# Nanobody variants against a MerR family regulator

The target is a MerR family transcriptional regulator from Burkholderiales.

Target sequence: MSVQITETIWLNNDEVCSLQHVAAVSGLSEADVMDLVETGVLAPVSGESTSSMFYTECIVVARKARRLRDDFELNADGVALVLNLLRRVDALESELLGLRPKHSSRPPLK

Starting nanobody, numbered sequentially along its chain: QWQLVESGGGLVQAGGSLRLSCTASGFTFIFVVMGWYRQTAGNEREWVAFIADAGAAIYADSVKGRFTISRDNAKNTVYLQMNSLKPEDTAVYYCAAIRARSYDQSWGQGTPVTVSS

Predicted complex (target, then binder):
Amino acid sequence: MSVQITETIWLNNDEVCSLQHVAAVSGLSEADVMDLVETGVLAPVSGESTSSMFYTECIVVARKARRLRDDFELNADGVALVLNLLRRVDALESELLGLRPKHSSRPPLK
Amino acid sequence: QWQLVESGGGLVQAGGSLRLSCTASGFTFIFVVMGWYRQTAGNEREWVAFIADAGAAIYADSVKGRFTISRDNAKNTVYLQMNSLKPEDTAVYYCAAIRARSYDQSWGQGTPVTVSS
């Protein structure tokens, strides 16, 4: 049993977690997750890229990034570009179908 | 079920051009990112280009400036214009489609391109 456990916590009604937790549950390295931050695919809670917490919704995005990498053998830049393209199309689809506004990469504030 | 059919591959000399086409059936062409990847003789796969339904496109660094992806939504067709071809571009080219919301994926059976020196 590992003596070090990656956990989530609650911050202002939102569940957040560490960089280490995002990487562990998505099957990416910490470096891979940081590449997604640098490309703007993921945003940390405070807006700074280093030693930051992430909303747990970022795990869904990170797992999608892993799928794309594995399915198309994309490099890190390719994963970020394809993911960004897919998010743009999904946002336009939601707008055209009259669905609720897309959840932003930032959580709602009280 | 989605079906993607590629065409336009062949033999061309270095410095030449080819235009690949990929026609989709069995789904609406909107809300789908379309693109190309290729597999070389050494079985390396690499992505080439992707394009959104509104026309925004991305390219791998190895083809940027030489290849152009475009789409004709009325014909359910995506095109890859390949200019200034190099022997390193020799590969089987596969068309791919990704639904943006579900990430459901489909790809064709490939069209071979050979660039001779």

All structures and binding outcomes here are computed predictions, with nothing measured in the laboratory.

## Trial 1

Q: The binder's Ala52, in CDR2, rests against target Leu85. Would A52F likely compromise the binder's hold?

A: Yes, the predicted hold weakens, and the starting sequence remains the working design. The variant has no reliable modelled position. A phenyl ring may be too bulky this close to the target helix.

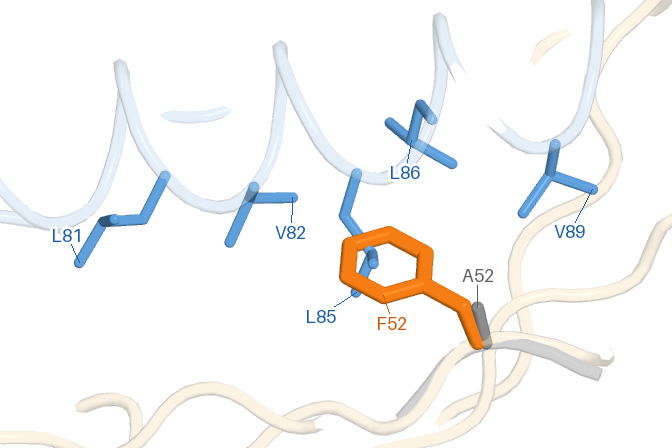
A52F overlaid on the earlier pose, with the old side chain gray, the new one orange, and target residues including Val82, Leu85 and Val89 blue. Throughout, dashed lines are the polar contacts of just the one model drawn; the text goes by what most predictions agree on, which may be fewer bonds.

## Trial 2

Q: What happens to binding when A52S adds a hydroxyl to that same alanine beside target Leu85?

A: Predicted binding stays about level, and the mutation is not kept. Serine preserves the Leu85 contact, suggesting that small size matters more here than a purely nonpolar side chain.

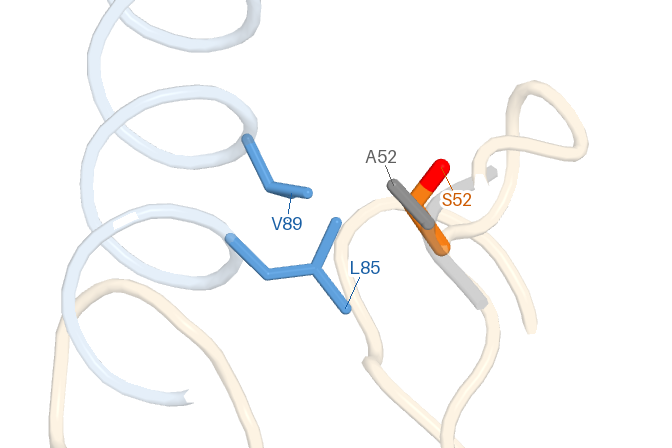
A52S beside target Leu85 and Val89.

## Trial 3

Q: Phe31 in the binder's CDR1 lies against target Val89, Glu93 and Leu96. What does F31G do to binding?

A: It leaves predicted binding essentially unchanged, and Phe31 stays. Glycine only grazes Val89 and Glu93, and binder Arg101 loses its packing against Glu93. Despite its contacts, the ring seems dispensable in this design.

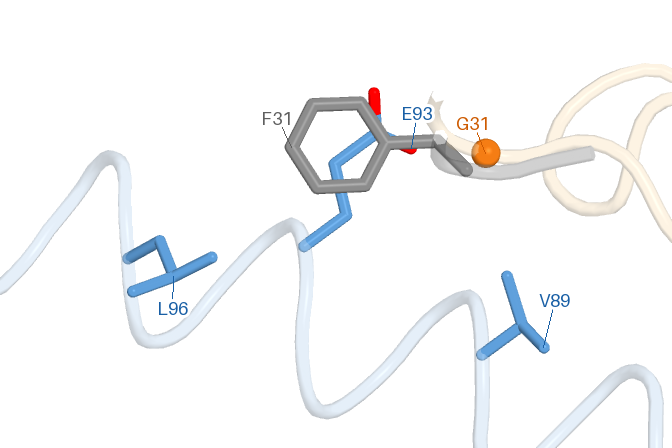
F31G with target Val89, Glu93 and Leu96.

## Trial 4

Q: In CDR3, binder Arg99 forms a salt bridge with target Glu93, while Ser102 brushes target Arg67. Following R99Y+S102F, how does the binder compare with the working design?

A: It is predicted to bind worse and is set aside. Its placement is too uncertain to show new contacts. The lost charge pair, the added bulk or both could be responsible.

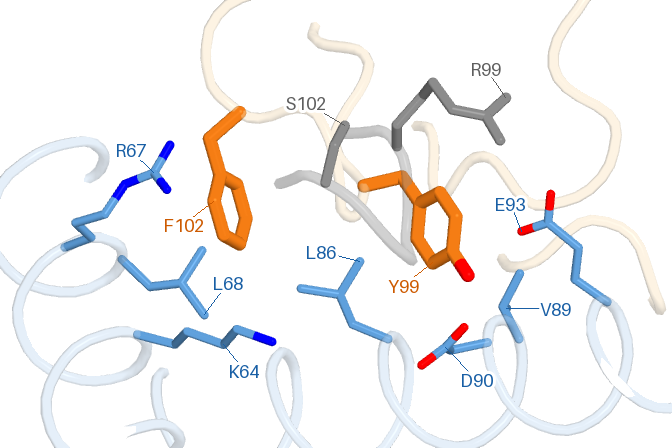
R99Y+S102F overlaid on the earlier pose, near target Arg67, Asp90 and Glu93.

## Trial 5

Q: Binder Phe31 touches target Val89, Glu93 and Leu96, and Ala100 in CDR3 nestles against target Leu86, Val89 and Asp90. Would F31L+A100G bind better or worse than the working design?

A: Worse, by prediction, with no dependable pose, so neither is kept. Glycine may cost packing and loosen CDR3, though its effect cannot be separated from the leucine's.

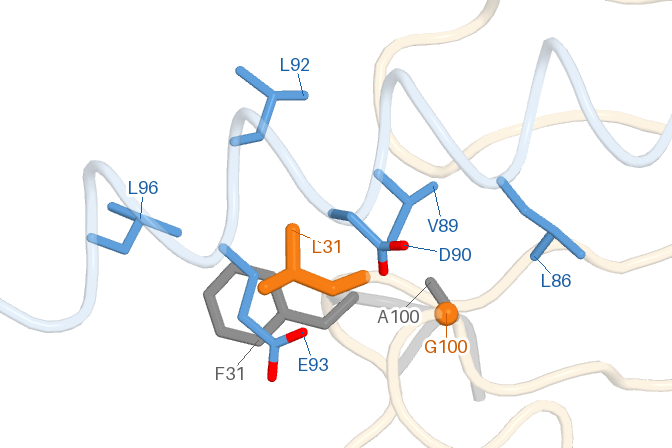
F31L+A100G with target Leu86, Val89, Asp90, Glu93 and Leu96.

## Trial 6

Q: Would F31N+A100F, changing the same binder residues along the target helix from Leu86 to Leu96, likely compromise the hold?

A: Yes, a weaker hold is expected, and the working design stands. No convincing complex emerges. Phenylalanine may not fit the alanine's space, although the polar asparagine could also contribute.

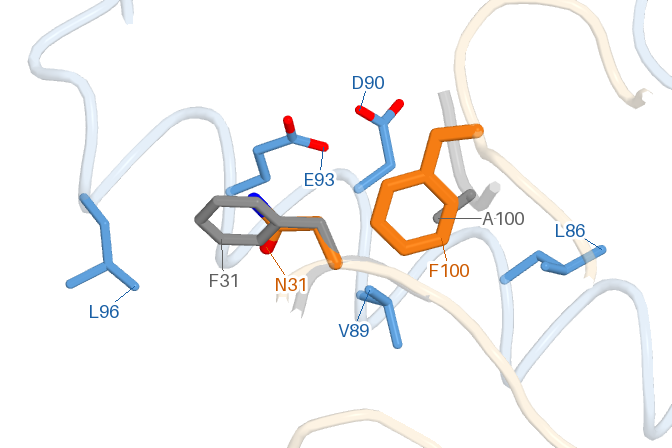
F31N+A100F overlaid on the earlier pose, along target Leu86, Val89, Asp90, Glu93 and Leu96.

## Trial 7

Q: The binder's Val33, in CDR1, meets target Leu85 and Leu86. What happens to binding with V33Y?

A: Modelled binding deteriorates, so valine stays. The variant cannot be placed with confidence. A compact, branched side chain suits these leucines, whereas tyrosine probably crowds them.

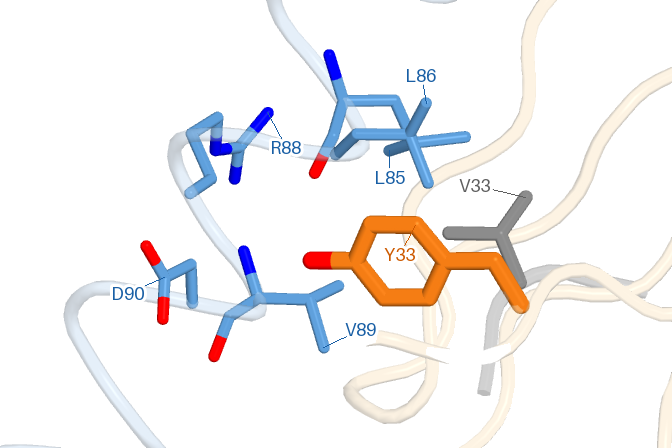
V33Y overlaid on the earlier pose, near target Leu85, Leu86 and Val89.

## Trial 8

Q: Tyr103 in the binder's CDR3 contacts target Lys64, Leu68, Leu83 and Leu86, and its backbone hydrogen-bonds to target Arg67. What does Y103N do to binding?

A: It impairs predicted binding and is dropped. The resulting pose is uncertain, but asparagine is plausibly too short and polar to cover this leucine-rich patch.

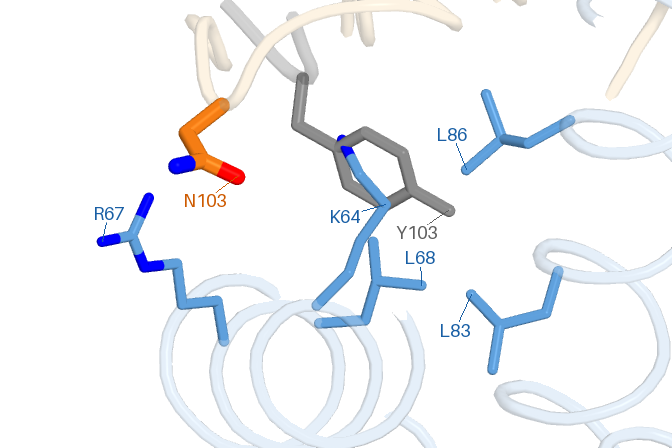
Y103N among target Lys64, Arg67, Leu68, Leu83 and Leu86.

## Trial 9

Q: Binder Ile58, in CDR2, touches target Leu81, Val82 and Leu85. Arg101, in CDR3, forms a salt bridge with target Asp90, lies along Glu93 and hydrogen-bonds to Ser94. Following I58V+R101I, how does the binder compare with the working design?

A: It is expected to bind worse, and neither mutation is retained. There is no trustworthy pose to inspect. Valine trims a hydrophobic side chain and isoleucine cannot make arginine's polar bonds, so either could matter.

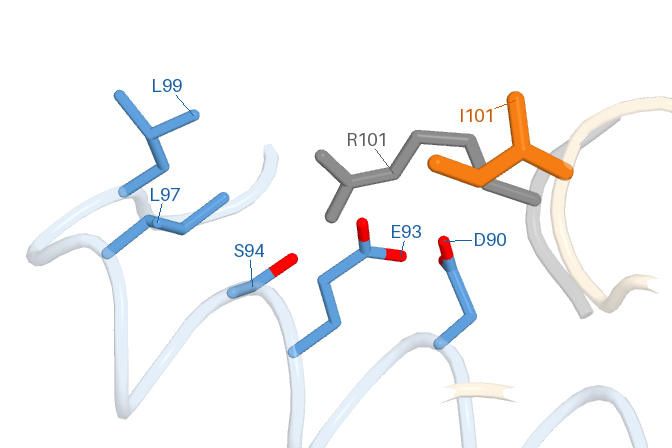
R101I near target Asp90, Glu93 and Ser94.

## Trial 10

Q: Would R101Y, replacing only the binder arginine that engages target Asp90, Glu93 and Ser94, bind better or worse than the working design?

A: Worse, as computed, so arginine stays. Although the variant's contacts are unresolved, this isolates position 101. Tyrosine can form hydrogen bonds but lacks the positive charge this acidic stretch appears to favor.

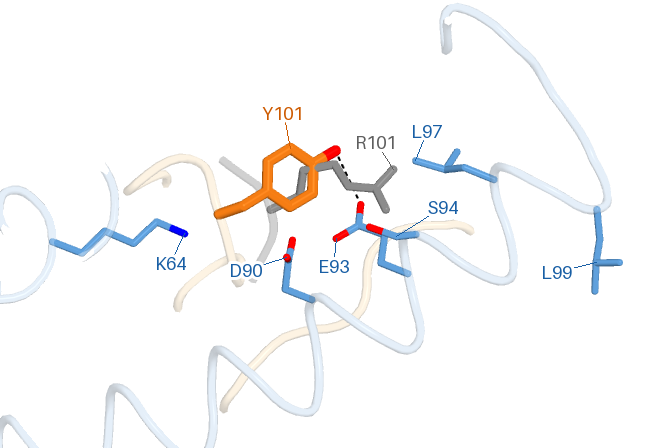
R101Y near target Asp90, Glu93, Ser94 and Leu97.

## Trial 11

Q: Binder Ile51, in CDR2, just reaches target Leu85, while Tyr103 covers target Lys64, Leu68, Leu83 and Leu86 and bonds through its backbone to Arg67. Would I51T+Y103L likely compromise the hold?

A: Unlikely; the hold is predicted to tighten, and this becomes the working design. Thr51 still only skims Leu85. Leu103 contacts Lys64 and Arg67 and keeps the backbone bond.

In the binder's framework, Tyr37 gains a hydrogen bond to the target's Phe72 backbone and contact with Leu74, and Trp47 gains a hydrogen bond to target Asn75. Binder Ala96 and Gln105 lose their contacts with target Phe72 and Asp71, respectively. The binder may be settling differently, but neither mutation can be credited alone.

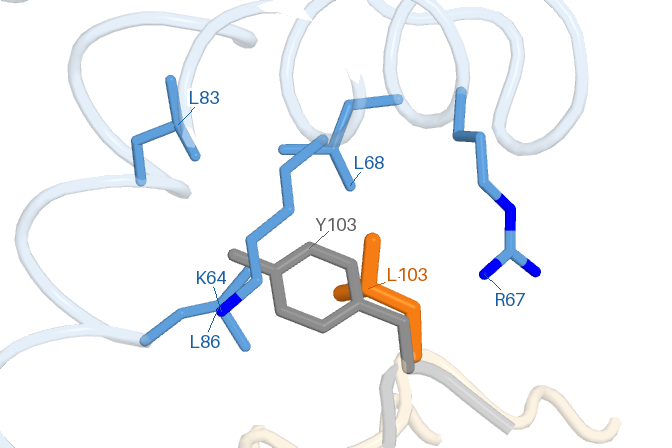
Y103L among target Lys64, Arg67, Leu68, Leu83 and Leu86.

## Trial 12

Q: Gly55 in the binder's CDR2 makes no lasting contact with the target. What happens to binding with G55E?

A: Predicted binding improves, and G55E joins the working design. The glutamate forms a salt bridge with target Arg88, so the gain plausibly comes from placing negative charge near that basic side chain.

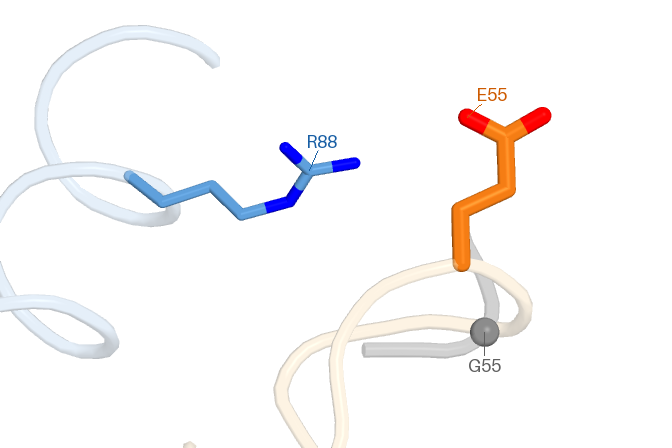
G55E beside target Arg88.

## Trial 13

Q: Binder Leu103 now touches target Lys64, Arg67 and Phe72, with a backbone hydrogen bond to Arg67. What does L103Y do to binding?

A: It enhances predicted binding and is kept, leaving I51T+G55E as the working design. Tyr103 lies against target Lys64, Arg67, Leu68 and Leu86, probably filling the patch more fully than leucine. Binder Phe50 and Ala96 gain contact with target Phe72, and binder Tyr37 with target Glu73.

Target Arg88 meanwhile loses its salt bridge with binder Glu55 and its packing with binder Asp53, so that bridge is not a fixed feature. The preference for tyrosine also suggests that I51T drove the gain in trial 11, although its own contacts do not explain how.

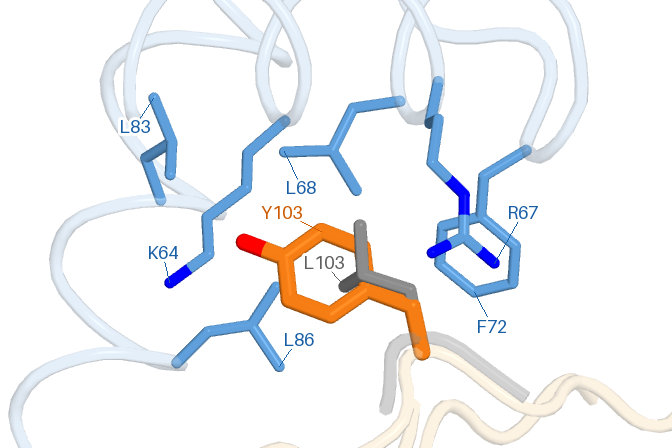
L103Y among target Lys64, Arg67, Leu68, Phe72 and Leu86.

## Trial 14

Q: Binder Ser102 lightly touches target Arg67, and Tyr103 covers target Lys64, Arg67, Leu68 and Leu86. Following S102E+Y103W, how does the binder compare with the working design?

A: It is predicted to bind far worse and is discarded. Glu102 finds no stable partner, and Trp103 reaches only Lys64 and Arg67. Binder Tyr37, Trp47 and Phe50 lose contact with target Glu73, Leu81 and Phe72, respectively. Either mutation might unsettle CDR3 and shift the wider interface.

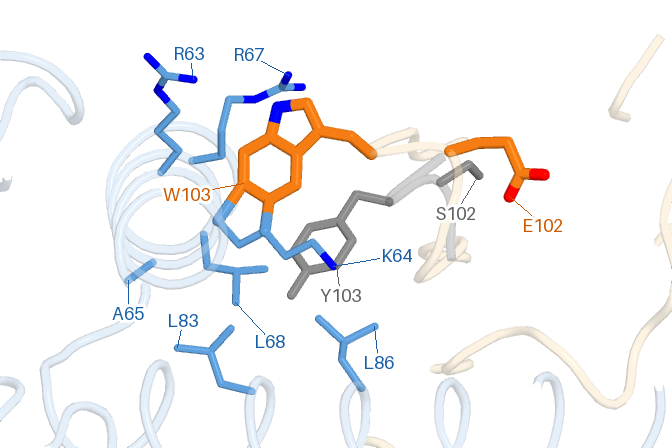
S102E+Y103W near target Lys64, Arg67, Leu68 and Leu86.

## Trial 15

Q: Binder Arg101 now engages both the side chain and backbone of target Asp90, along with Glu93 and Ser94. Would R101Y bind better or worse than the current working design?

A: Far worse, by prediction, so Arg101 remains. The variant again has no reliable placement. A loss in both backgrounds supports the inference that arginine's charge and hydrogen bonds matter here.

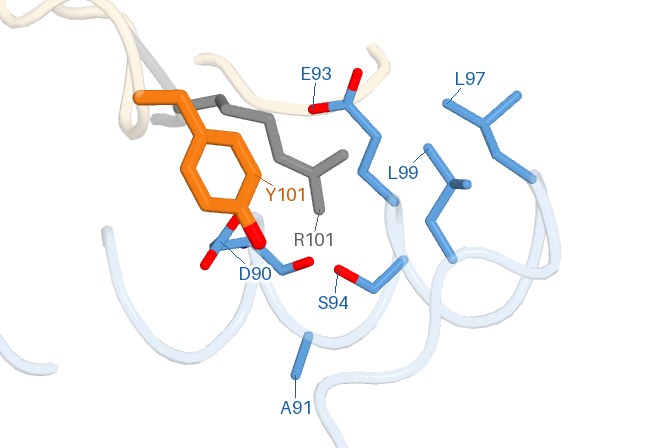
R101Y overlaid on the earlier pose, near target Asp90, Glu93 and Ser94.

## Trial 16

Q: Binder Ser102 makes only glancing contact with target Arg67. Would S102G likely compromise the hold?

A: Yes, the modelled hold weakens greatly, and serine stays. Glycine has no consistent target contact. Binder Tyr37 loses target Glu73, and binder Phe50 loses target Phe72 and Leu74. Serine's own contact cannot explain so large an effect; perhaps glycine makes CDR3 too flexible.

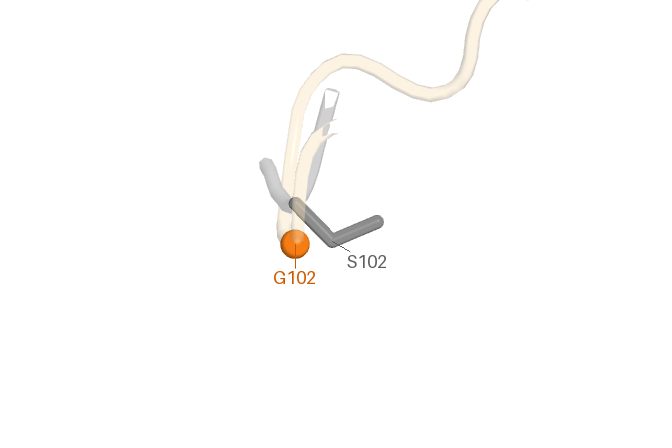
S102G with the old binder overlaid on the new pose and no target residue near enough to draw.

## Trial 17

Q: Binder Phe31 rests on target Glu93 and Leu96, and Gln105, in CDR3, on target Asp71 and Phe72. What happens to binding with F31G+Q105Y?

A: Predicted binding deteriorates sharply, and neither is kept. Gly31 merely skims target Val89 and Glu93. Tyr105 contacts target Leu68, Asp71 and Phe72 and hydrogen-bonds to Asp71, while binder Ile30, Val33 and Arg45 also gain contacts.

However, binder Tyr37 loses its bond to the target's Phe72 backbone and its packing against Glu73 and Leu74. That may outweigh the gains, though the mutations' separate effects are unknown.

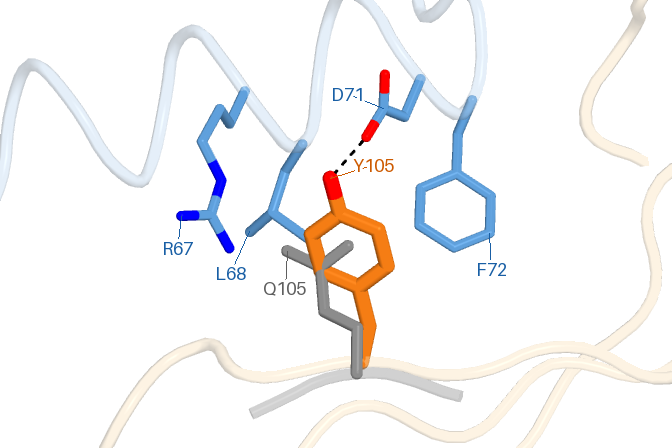
Q105Y with the old binder overlaid on the new pose, near target Leu68, Asp71 and Phe72.

## Trial 18

Q: Binder Tyr103 meets target Lys64, Arg67, Leu68 and Leu86, and Gln105 meets target Asp71 and Phe72. What does Y103F+Q105Y do to binding?

A: It impairs computed binding, so the working design stands. Both new residues keep those partners, Tyr105 adds a hydrogen bond to Asp71, and binder Arg45 gains packing against target Glu73. Yet binder Tyr37 loses the same contacts as in trial 17, which casts suspicion on the shared Q105Y without isolating it.

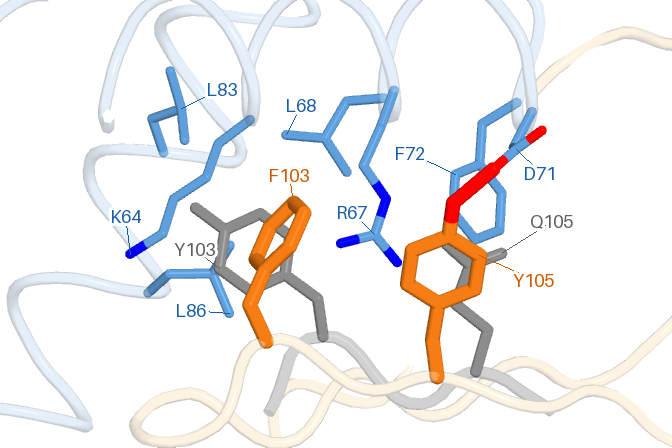
Y103F+Q105Y near target Lys64, Arg67, Leu68, Asp71, Phe72 and Leu86.

## Trial 19

Q: The ring of binder Phe31 sits against target Glu93 and Leu96. Following F31K, how does the binder compare with the working design?

A: It is expected to bind far worse, and phenylalanine stays. Lysine forms a salt bridge with Glu93 but gives up Leu96. Binder Ser102 gains a backbone hydrogen bond to target Arg67, while binder Tyr37 loses target Glu73, and binder Phe50 and Ala96 lose target Phe72. Since glycine is tolerated here in the starting design, the cause may be a shift in the binder's seating more than the missing ring.

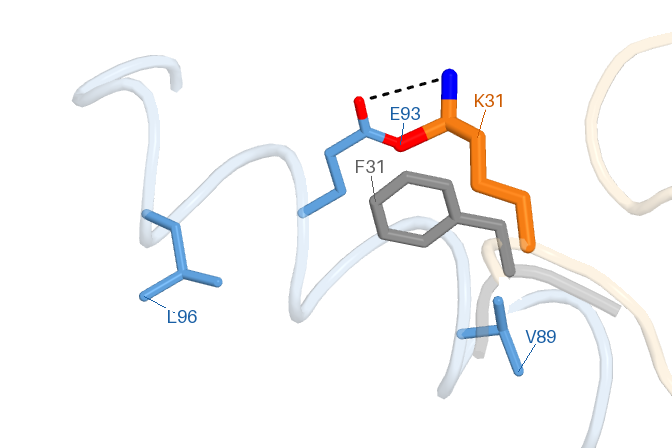
F31K with target Val89, Glu93 and Leu96.

## What this target wants from a binder

The best design overall is I51T+G55E, from trial 13. It is predicted to bind far better than the start, with moderate confidence in the modelled interface.

Final sequence: QWQLVESGGGLVQAGGSLRLSCTASGFTFIFVVMGWYRQTAGNEREWVAFTADAEAAIYADSVKGRFTISRDNAKNTVYLQMNSLKPEDTAVYYCAAIRARSYDQSWGQGTPVTVSS

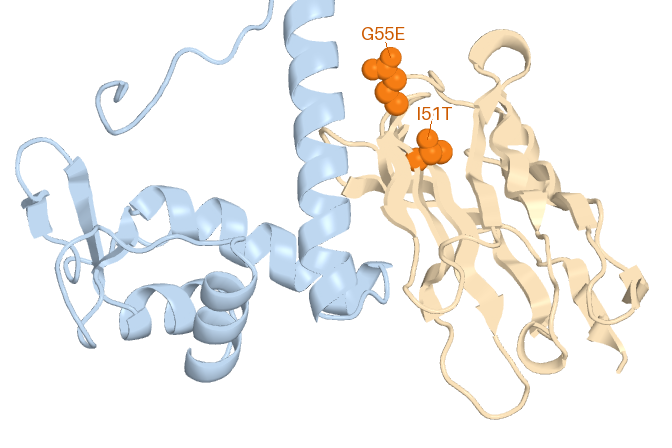
The whole final complex, with the target pale blue, the binder pale orange and the side chains from I51T+G55E as orange spheres.

The predictions favor a close hydrophobic fit to target Leu81, Val82, Leu85, Leu86 and Val89. The binder supplies it with aliphatic Val33, Ile58 and Ile98 and small residues at 52 and 100. Its aromatic Tyr37, Trp47, Phe50 and Trp107 gather around target Phe72 and the adjoining loop, and tyrosine is the favored side chain at 103 for reaching target Leu68 and Leu86.

Around this core, they favor complementary charges: binder Arg99 and Arg101 facing target Glu93 and Asp90, and an acidic CDR2 near target Arg88, where binder Asp53 makes the final salt bridge. The favored design also has Thr51, Glu55 and Ser102, whose value its direct contacts do not explain.

The predictions argue against large rings at binder positions 33 and 52, tyrosine at 101, glycine at 102, asparagine at 103 and lysine at 31. Changes at 99, 100 and 105 also fare poorly, though they are tried only in combinations. A new hydrogen bond or salt bridge does not ensure better predicted binding, particularly when contacts around target Phe72 are lost.